Target, pyridoxamine 5'-phosphate oxidase from Mycobacteriales: MPELTSAQADEFLRGLHVGVLAIERKSNPPLAVPIWYDVDDAGNVVIGMGVDSLKGKLLRRAGRATFTVQREEPPYEYVSVEGSVTFGDPDRSVTERMAKRYLGDESGTAFMAGWSADGAMLVTLATEKVRSFVFTE

Starting nanobody: QVQLQESGGGLVQAGGSLRLSCAASGITFSGNVIAWYRQTPGKQRERIAIITSEGEIDYVDSVKGRFTISRDDAKNTMYLQMNSLIPEDTAVYYCNLDDDNSPPFPNFWGRGTQVTVSS

Predicted complex (target, then binder):
Amino acid sequence: MPELTSAQADEFLRGLHVGVLAIERKSNPPLAVPIWYDVDDAGNVVIGMGVDSLKGKLLRRAGRATFTVQREEPPYEYVSVEGSVTFGDPDRSVTERMAKRYLGDESGTAFMAGWSADGAMLVTLATEKVRSFVFTE
Amino acid sequence: QVQLQESGGGLVQAGGSLRLSCAASGITFSGNVIAWYRQTPGKQRERIAIITSEGEIDYVDSVKGRFTISRDDAKNTMYLQMNSLIPEDTAVYYCNLDDDNSPPFPNFWGRGTQVTVSS
Repeated sequence: MPELTSAQADEFLRGLHVGVLAIERKSNPPLAVPIWYDVDDAGNVVIGMGVDSLKGKLLRRAGRATFTVQREEPPYEYVSVEGSVTFGDPDRSVTERMAKRYLGDESGTAFMAGWSADGAMLVTLATEKVRSFVFTE
Repeated sequence: QVQLQESGGGLVQAGGSLRLSCAASGITFSGNVIAWYRQTPGKQRERIAIITSEGEIDYVDSVKGRFTISRDDAKNTMYLQMNSLIPEDTAVYYCNLDDDNSPPFPNFWGRGTQVTVSS
């Protein structure tokens, strides 16, 4: 079976990846951008962005998105999440945890020294539908 | 590394004009969300003018018709033309860039430039 179990997919999603956020548009191809993320205790994808960013505007209009993470080396695998999005206030501790996760403690701390909550928000993507694949051949 | 540097602030009489500039290094304004914010003591920082990544321009009501945001991609510089200034425009003005294309969710700020409008 080329699919991951729910537990395996959650474990893969919690790994360190640069995921791709895909957001539908009405008259254009979807916006697809690489992005840093975290996974909350409930297994939802958490992403920080600017309130006025194109991705933020598109998410508010669409109300839903797809988010995909993958392995780029054998065994090749991916997890793709589809779901509704909700919008929350920026959170310094969540932002700091993300920065340290991708940059390491020292560089993440330096990043946070310049970070401001002004114009920022947190987006939560519910893991409502999960697709996965593993190439074991 | 990314740096934003504002200039052009100063003291001006009511009714006068100023042009603020923001020069960027390490990143381009083209294709990104760029904005001017201002802050008076004791208040939250307020976004007053924006150019979106798709080129749409918007202003808060208090500056519409008086302020104009623009950019010069060849010089990698953003501007705020401020006309018909009033004492209520006294604030520190910040330029802001949101790199809508970068994996780190970057939201870059200048150090700010003081504008003081005397009556």

The site on the target combines helical residues (L54, K55, K57, F111, G114), strand residues (P34, I35, G48, M49, G50, A120) and loop residues (V18, W36, D52, S53, W115, S116, D118, G119). Numbering runs sequentially along each chain, without an antibody scheme. All structures and binding effects here are computed, and none is measured. Each trial modifies the template, meaning the best design so far. The first template is the starting nanobody, which the model cannot place on the target with confidence.

Trial 1 substitutes S to V at position 53 in the binder's CDR2 and D to A at position 100 in CDR3. Neither original residue has reliable contacts. Per the model, the pair probably impairs recognition of the target. The variant's placement is also uncertain, so no contact explains the decline.

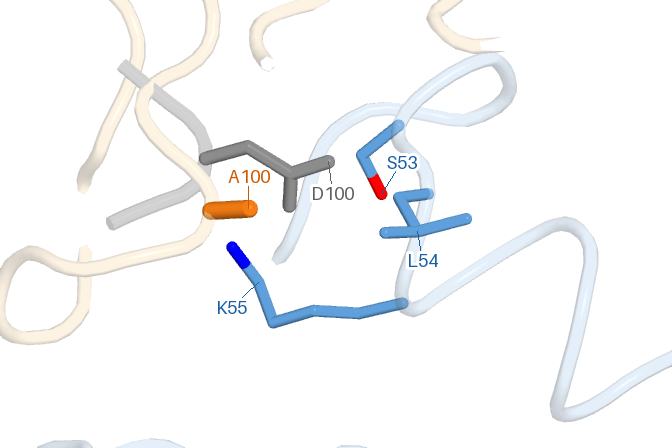
D to A at position 100 with target S53, L54 and K55; in close-ups the old side chain is gray, the new one orange and the target blue. Each close-up shows one of several predicted models, with close polar atoms joined by dashes; the text goes by what most predictions agree on, which may be fewer bonds.

Trial 2 substitutes P to A at position 103 and N to K at position 107, two CDR3 residues with no established partners. Engineered into the template, these substitutions are predicted to loosen binding. No dependable complex emerges to show why.

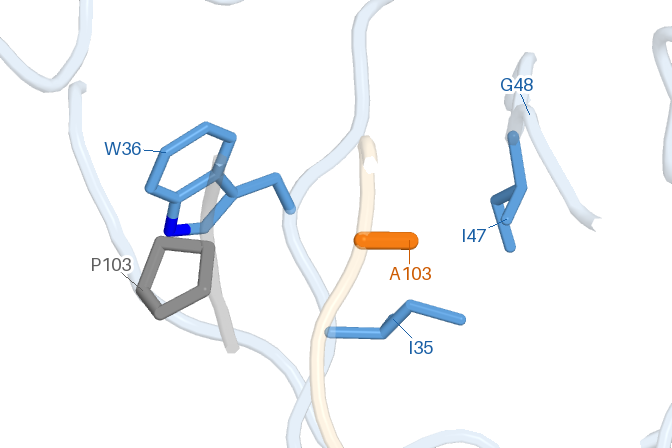
P to A at position 103 with target I35, W36, I47 and G48, the old binder laid onto the new pose.

Trial 3 substitutes D to E at position 100 and F to L at position 105, again CDR3 residues without defined contacts. With this variant, interaction with the target is predicted to be favored, and it becomes the template. Binder E100 packs against target S53 and L54, hydrogen-bonds to the L54 backbone and forms a salt bridge with K55. Binder L105 rests against target G48 and T95. The extra methylene of glutamate plausibly brings the carboxylate within reach of its partners, and leucine may fit more readily than a rigid ring, but the two effects are not separated.

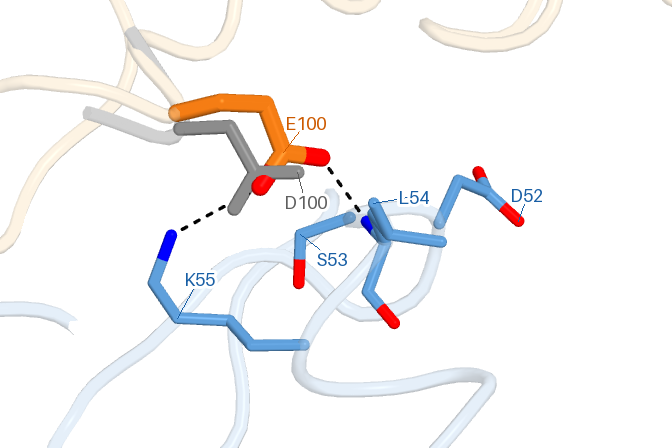
D to E at position 100 with target D52, S53, L54 and K55.

Trial 4 substitutes E to K at position 100 and L to D at position 105, replacing the residues that engage target S53 to K55, and G48 and T95, respectively. Predicted affinity is far lower than the template's. The binder loses its defined position. Lysine would face a like charge in target K55, and aspartate would bring a charge into a packing contact; either could be responsible.

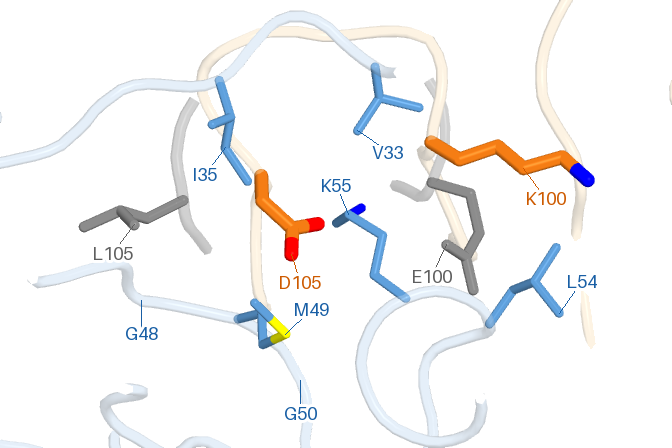
E to K at position 100 and L to D at position 105 with target I35, G48, M49, L54 and K55.

Trial 5 substitutes D to N at position 98 and S to A at position 102. In CDR3, D98 hydrogen-bonds to the backbone of target G50, while S102 only grazes target P34. The binder's modelled grip is loosened, and its placement becomes unreliable. A neutral amide may be a poorer partner for that backbone, although the lost serine hydroxyl could also matter.

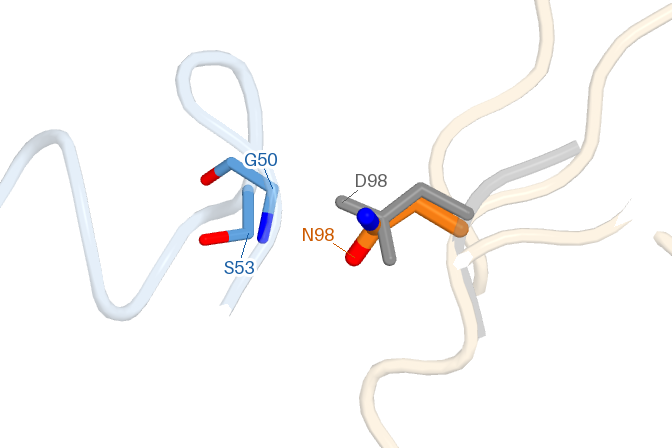
D to N at position 98 with target G50 and S53.

Trial 6 substitutes S to Y at position 53 and D to F at position 98. Binder S53 brushes target L54, and D98 bonds to the target G50 backbone. Per the model, the pair probably impairs recognition severely. No credible arrangement remains. Two aromatic rings may crowd the interface, and the phenylalanine side chain cannot replace the hydrogen bond.

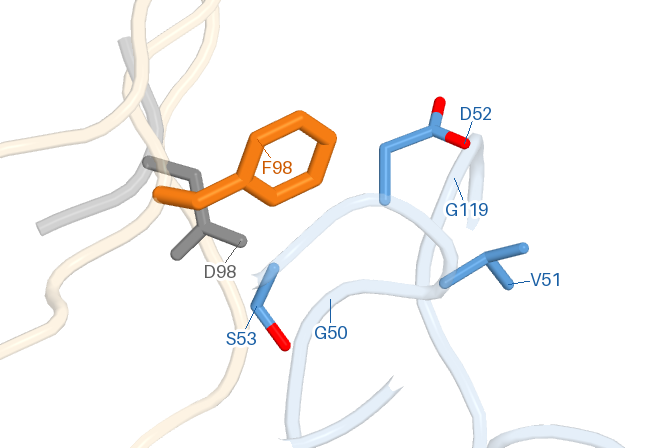
D to F at position 98 with target G50, D52, S53 and G119.

Trial 7 substitutes N to Y at position 107, where asparagine lightly touches target S116 and D118. Introduced into the template, tyrosine is predicted to loosen binding greatly. Its contacts cannot be assigned, but a bulky ring may be hard to accommodate beside this target loop.

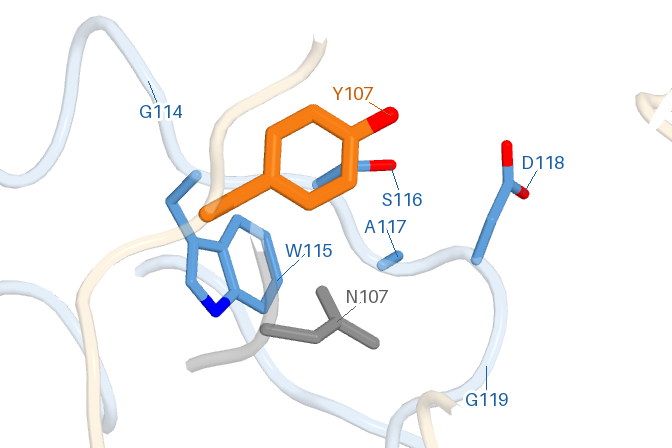
N to Y at position 107 with target W115, S116 and D118, the variant laid onto the earlier design's pose.

Trial 8 substitutes E to D at position 100 and L to M at position 105. E100 holds target S53, L54 and K55, and L105 lies against target G48 and T95. Interaction is predicted to be disfavored, and the docking turns uncertain. Aspartate keeps the charge but shortens the reach, which supports a role for length at position 100, though methionine may share the cost.

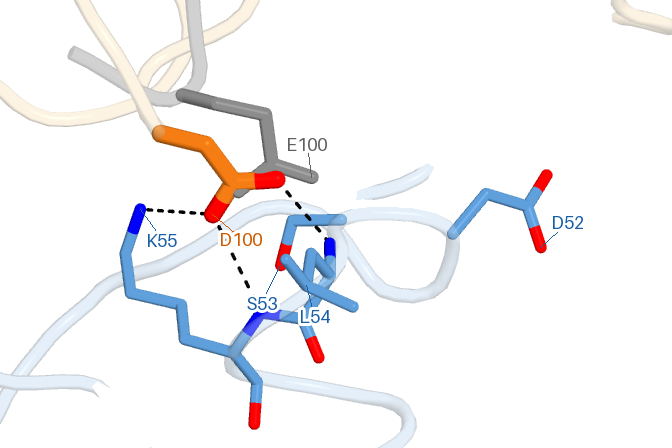
E to D at position 100 with target S53, L54 and K55.

Trial 9 substitutes E to Y at position 54 in CDR2. Binder E54 packs against target L54 and pairs with target K57. Predicted affinity falls far below the template's, and no trustworthy complex is obtained. Tyrosine cannot form the salt bridge and adds bulk, either of which may explain the loss.

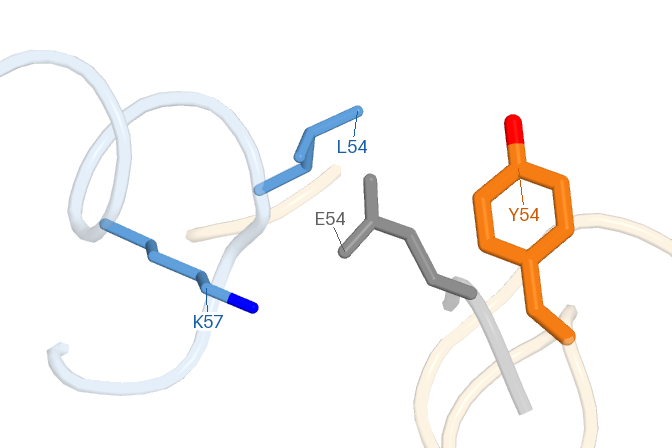
E to Y at position 54 with target L54 and K57, the variant laid onto the earlier design's pose.

Trial 10 substitutes N to K at position 107, this time alone, replacing the residue that skims target S116 and D118. The modelled grip is loosened. The binder has no settled orientation, so the cause is unclear, but the nearby target D118 is evidently not enough to make a positive charge useful here.

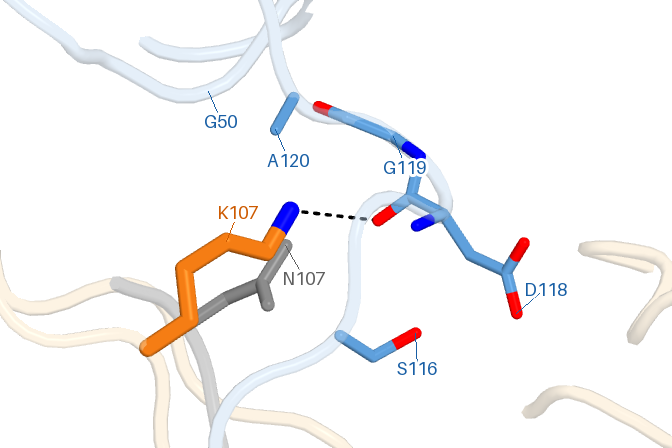
N to K at position 107 with target S116, D118 and G119.

Trial 11 substitutes P to A at position 104, where the CDR3 proline packs against target W36. Per the model, this probably enhances recognition greatly, and the variant becomes the template. Binder A104 contacts both W36 and F111 of the target. Binder P103 and L105 gain packing on target I35, and E100 gains a backbone hydrogen bond to target K55. These scattered gains suggest that removing the proline ring lets the whole loop seat more closely.

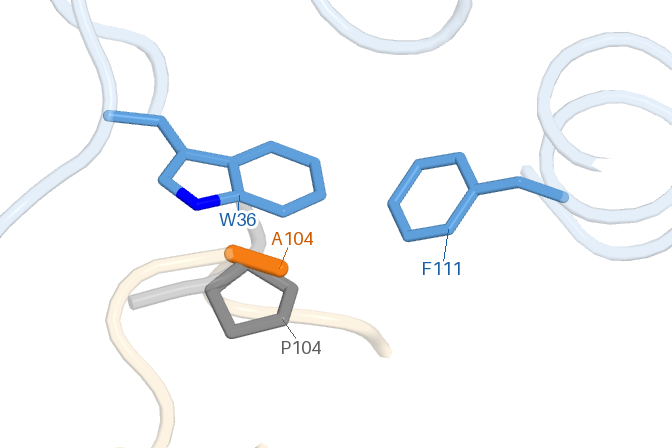
P to A at position 104 with target W36 and F111.

Trial 12 substitutes A to P at position 104 and P to I at position 106. A104 touches target W36 and F111, and P106 touches F111. In the template, the pair is predicted to loosen binding greatly. I106 still meets F111, but P104 reaches only W36. Binder L105 leaves target I35 and K55, and E100 loses its backbone bond to K55, although framework R45 gains packing on target D118. This largely reverses trial 11, pointing to the restored proline and leaving isoleucine's effect unresolved.

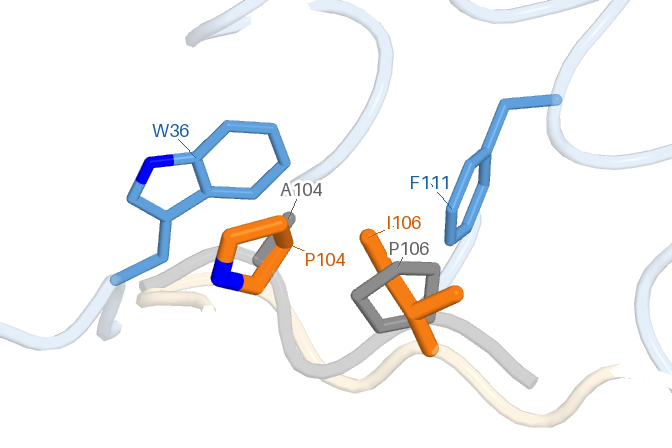
A to P at position 104 and P to I at position 106 with target W36 and F111.

Trial 13 substitutes D to Q at position 98 and A to R at position 104. In this template D98 only skirts target G50 and G119, while A104 packs against target W36 and F111. Interaction is predicted to be essentially unaffected, and the template is retained. Binder Q98 packs on target G50 and hydrogen-bonds to the backbone and side chain of target D52, but R104 keeps only W36. Binder L105 shifts from target I35 toward M98 and A99, and R45 gains packing on target D118. Binder E56 loses its salt bridge to target K57, and E100 its backbone bond to K55. Gains and losses appear to cancel.

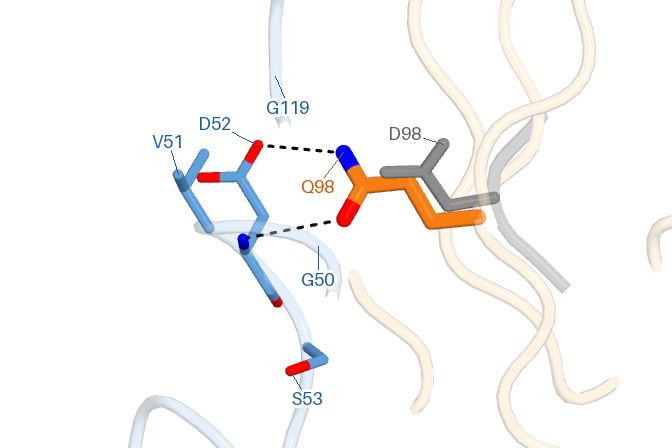
D to Q at position 98 with target G50, D52 and S53.

Trial 14 substitutes E to D at position 54 and A to V at position 104. Binder E54 engages target L54 and K57, and A104 engages target W36 and F111. Predicted affinity is far lower. D54 keeps the salt bridge but no longer packs on L54, and V104 misses F111. Binder P103 loses target V18, L105 slips from target I35 back to G48 and T95, and E100 loses its backbone bond, while D98 regains its bond to target G50. Branched valine may restrict the loop much as proline does, although the shorter acid could contribute.

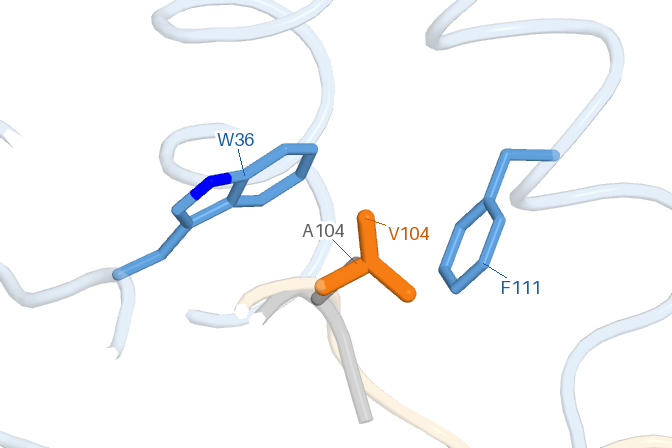
A to V at position 104 with target W36 and F111.

Trial 15 substitutes E to D at position 56 in CDR2 and N to Q at position 107. E56 forms a salt bridge with target K57, and N107 now hydrogen-bonds to the target S116 backbone. The modelled grip is tightened, and the variant becomes the template. Binder D56 is left with only marginal contact to K57, whereas Q107 bonds to the backbones of both S116 and D118. The longer amide plausibly bridges the target loop, but neither substitution is tested alone.

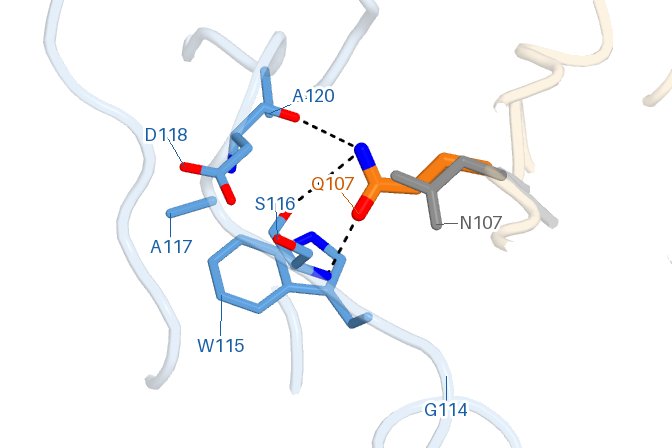
N to Q at position 107 with target W115, S116 and D118.

Trial 16 substitutes V to I at position 33 in CDR1, where valine packs against target D52. Per the model, this probably impairs recognition. Binder I33 contacts target S53 instead, and binder P106 loses target F111. One added carbon may be enough to nudge the binder out of register.

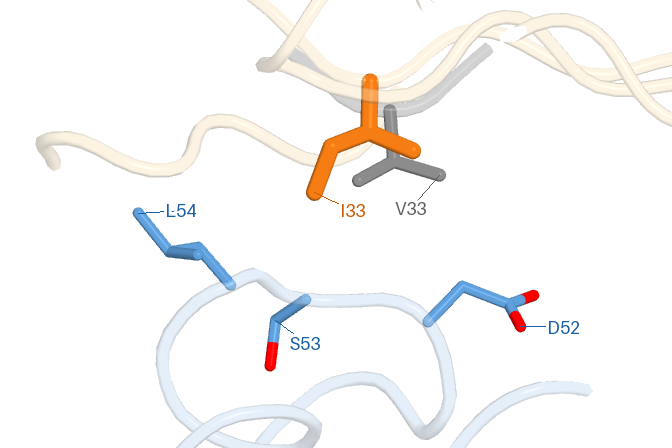
V to I at position 33 with target D52, S53 and L54.

Trial 17 substitutes P to L at position 103. Binder P103 packs against target V18, P34 and I35 and makes a backbone-to-backbone hydrogen bond with W36. Built into the template, leucine is predicted to loosen binding. L103 keeps that bond and packs on P34 and W36, but gives up V18 and I35. The compact proline ring appears to fit this hydrophobic patch better.

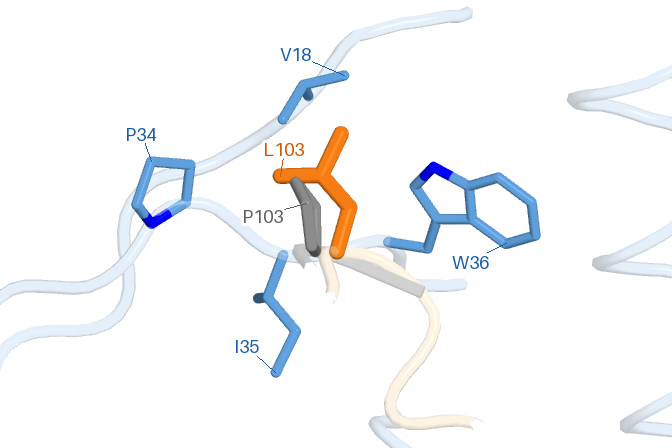
P to L at position 103 with target V18, P34, I35 and W36.

The best design overall comes from trial 15. It carries E to D at position 56, D to E at 100, P to A at 104, F to L at 105 and N to Q at 107. It has a confidently modelled interface and is predicted to bind far better than the starting nanobody.

Final nanobody: QVQLQESGGGLVQAGGSLRLSCAASGITFSGNVIAWYRQTPGKQRERIAIITSEGDIDYVDSVKGRFTISRDDAKNTMYLQMNSLIPEDTAVYYCNLDDENSPALPQFWGRGTQVTVSS

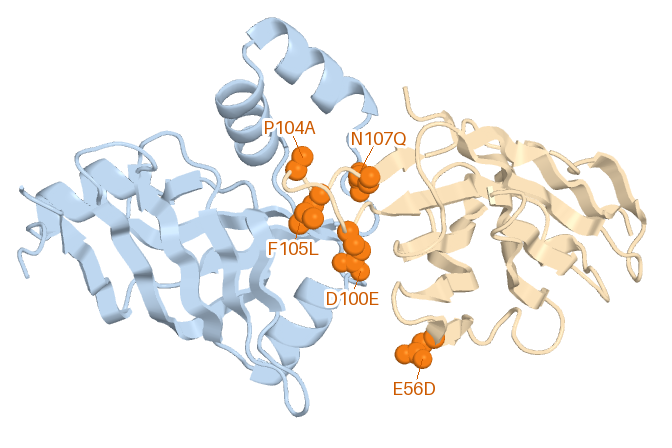
The final complex, with the target pale blue, the binder pale orange and side chains that differ from the start as orange spheres.

Against this target, the predictions favor a closely fitted hydrophobic stretch in CDR3. Binder P103 covers target V18, P34 and I35, A104 meets W36 and F111, L105 packs on I35, M49 and K55, and P106 rests on F111. Alanine at position 104 is the clearest individual gain. Around this core, glutamates at binder positions 54 and 100 supply both packing on target L54 and salt bridges to K57 and K55, respectively. Binder Q107 offers a neutral amide to the backbone of target S116 and D118, which framework R45 and W109 also engage. Binder V33, R47 and I50 gather around target D52, with R47 forming a salt bridge.

The predictions disfavor proline at binder position 104, leucine at 103, isoleucine at 33, tyrosine at 54, and tyrosine or lysine at 107. On the weaker evidence of paired substitutions, they also argue against valine at 104, a shorter acid at 54 or 100, charge reversal at 100, an acid at 105, and aromatic rings at 53 and 98.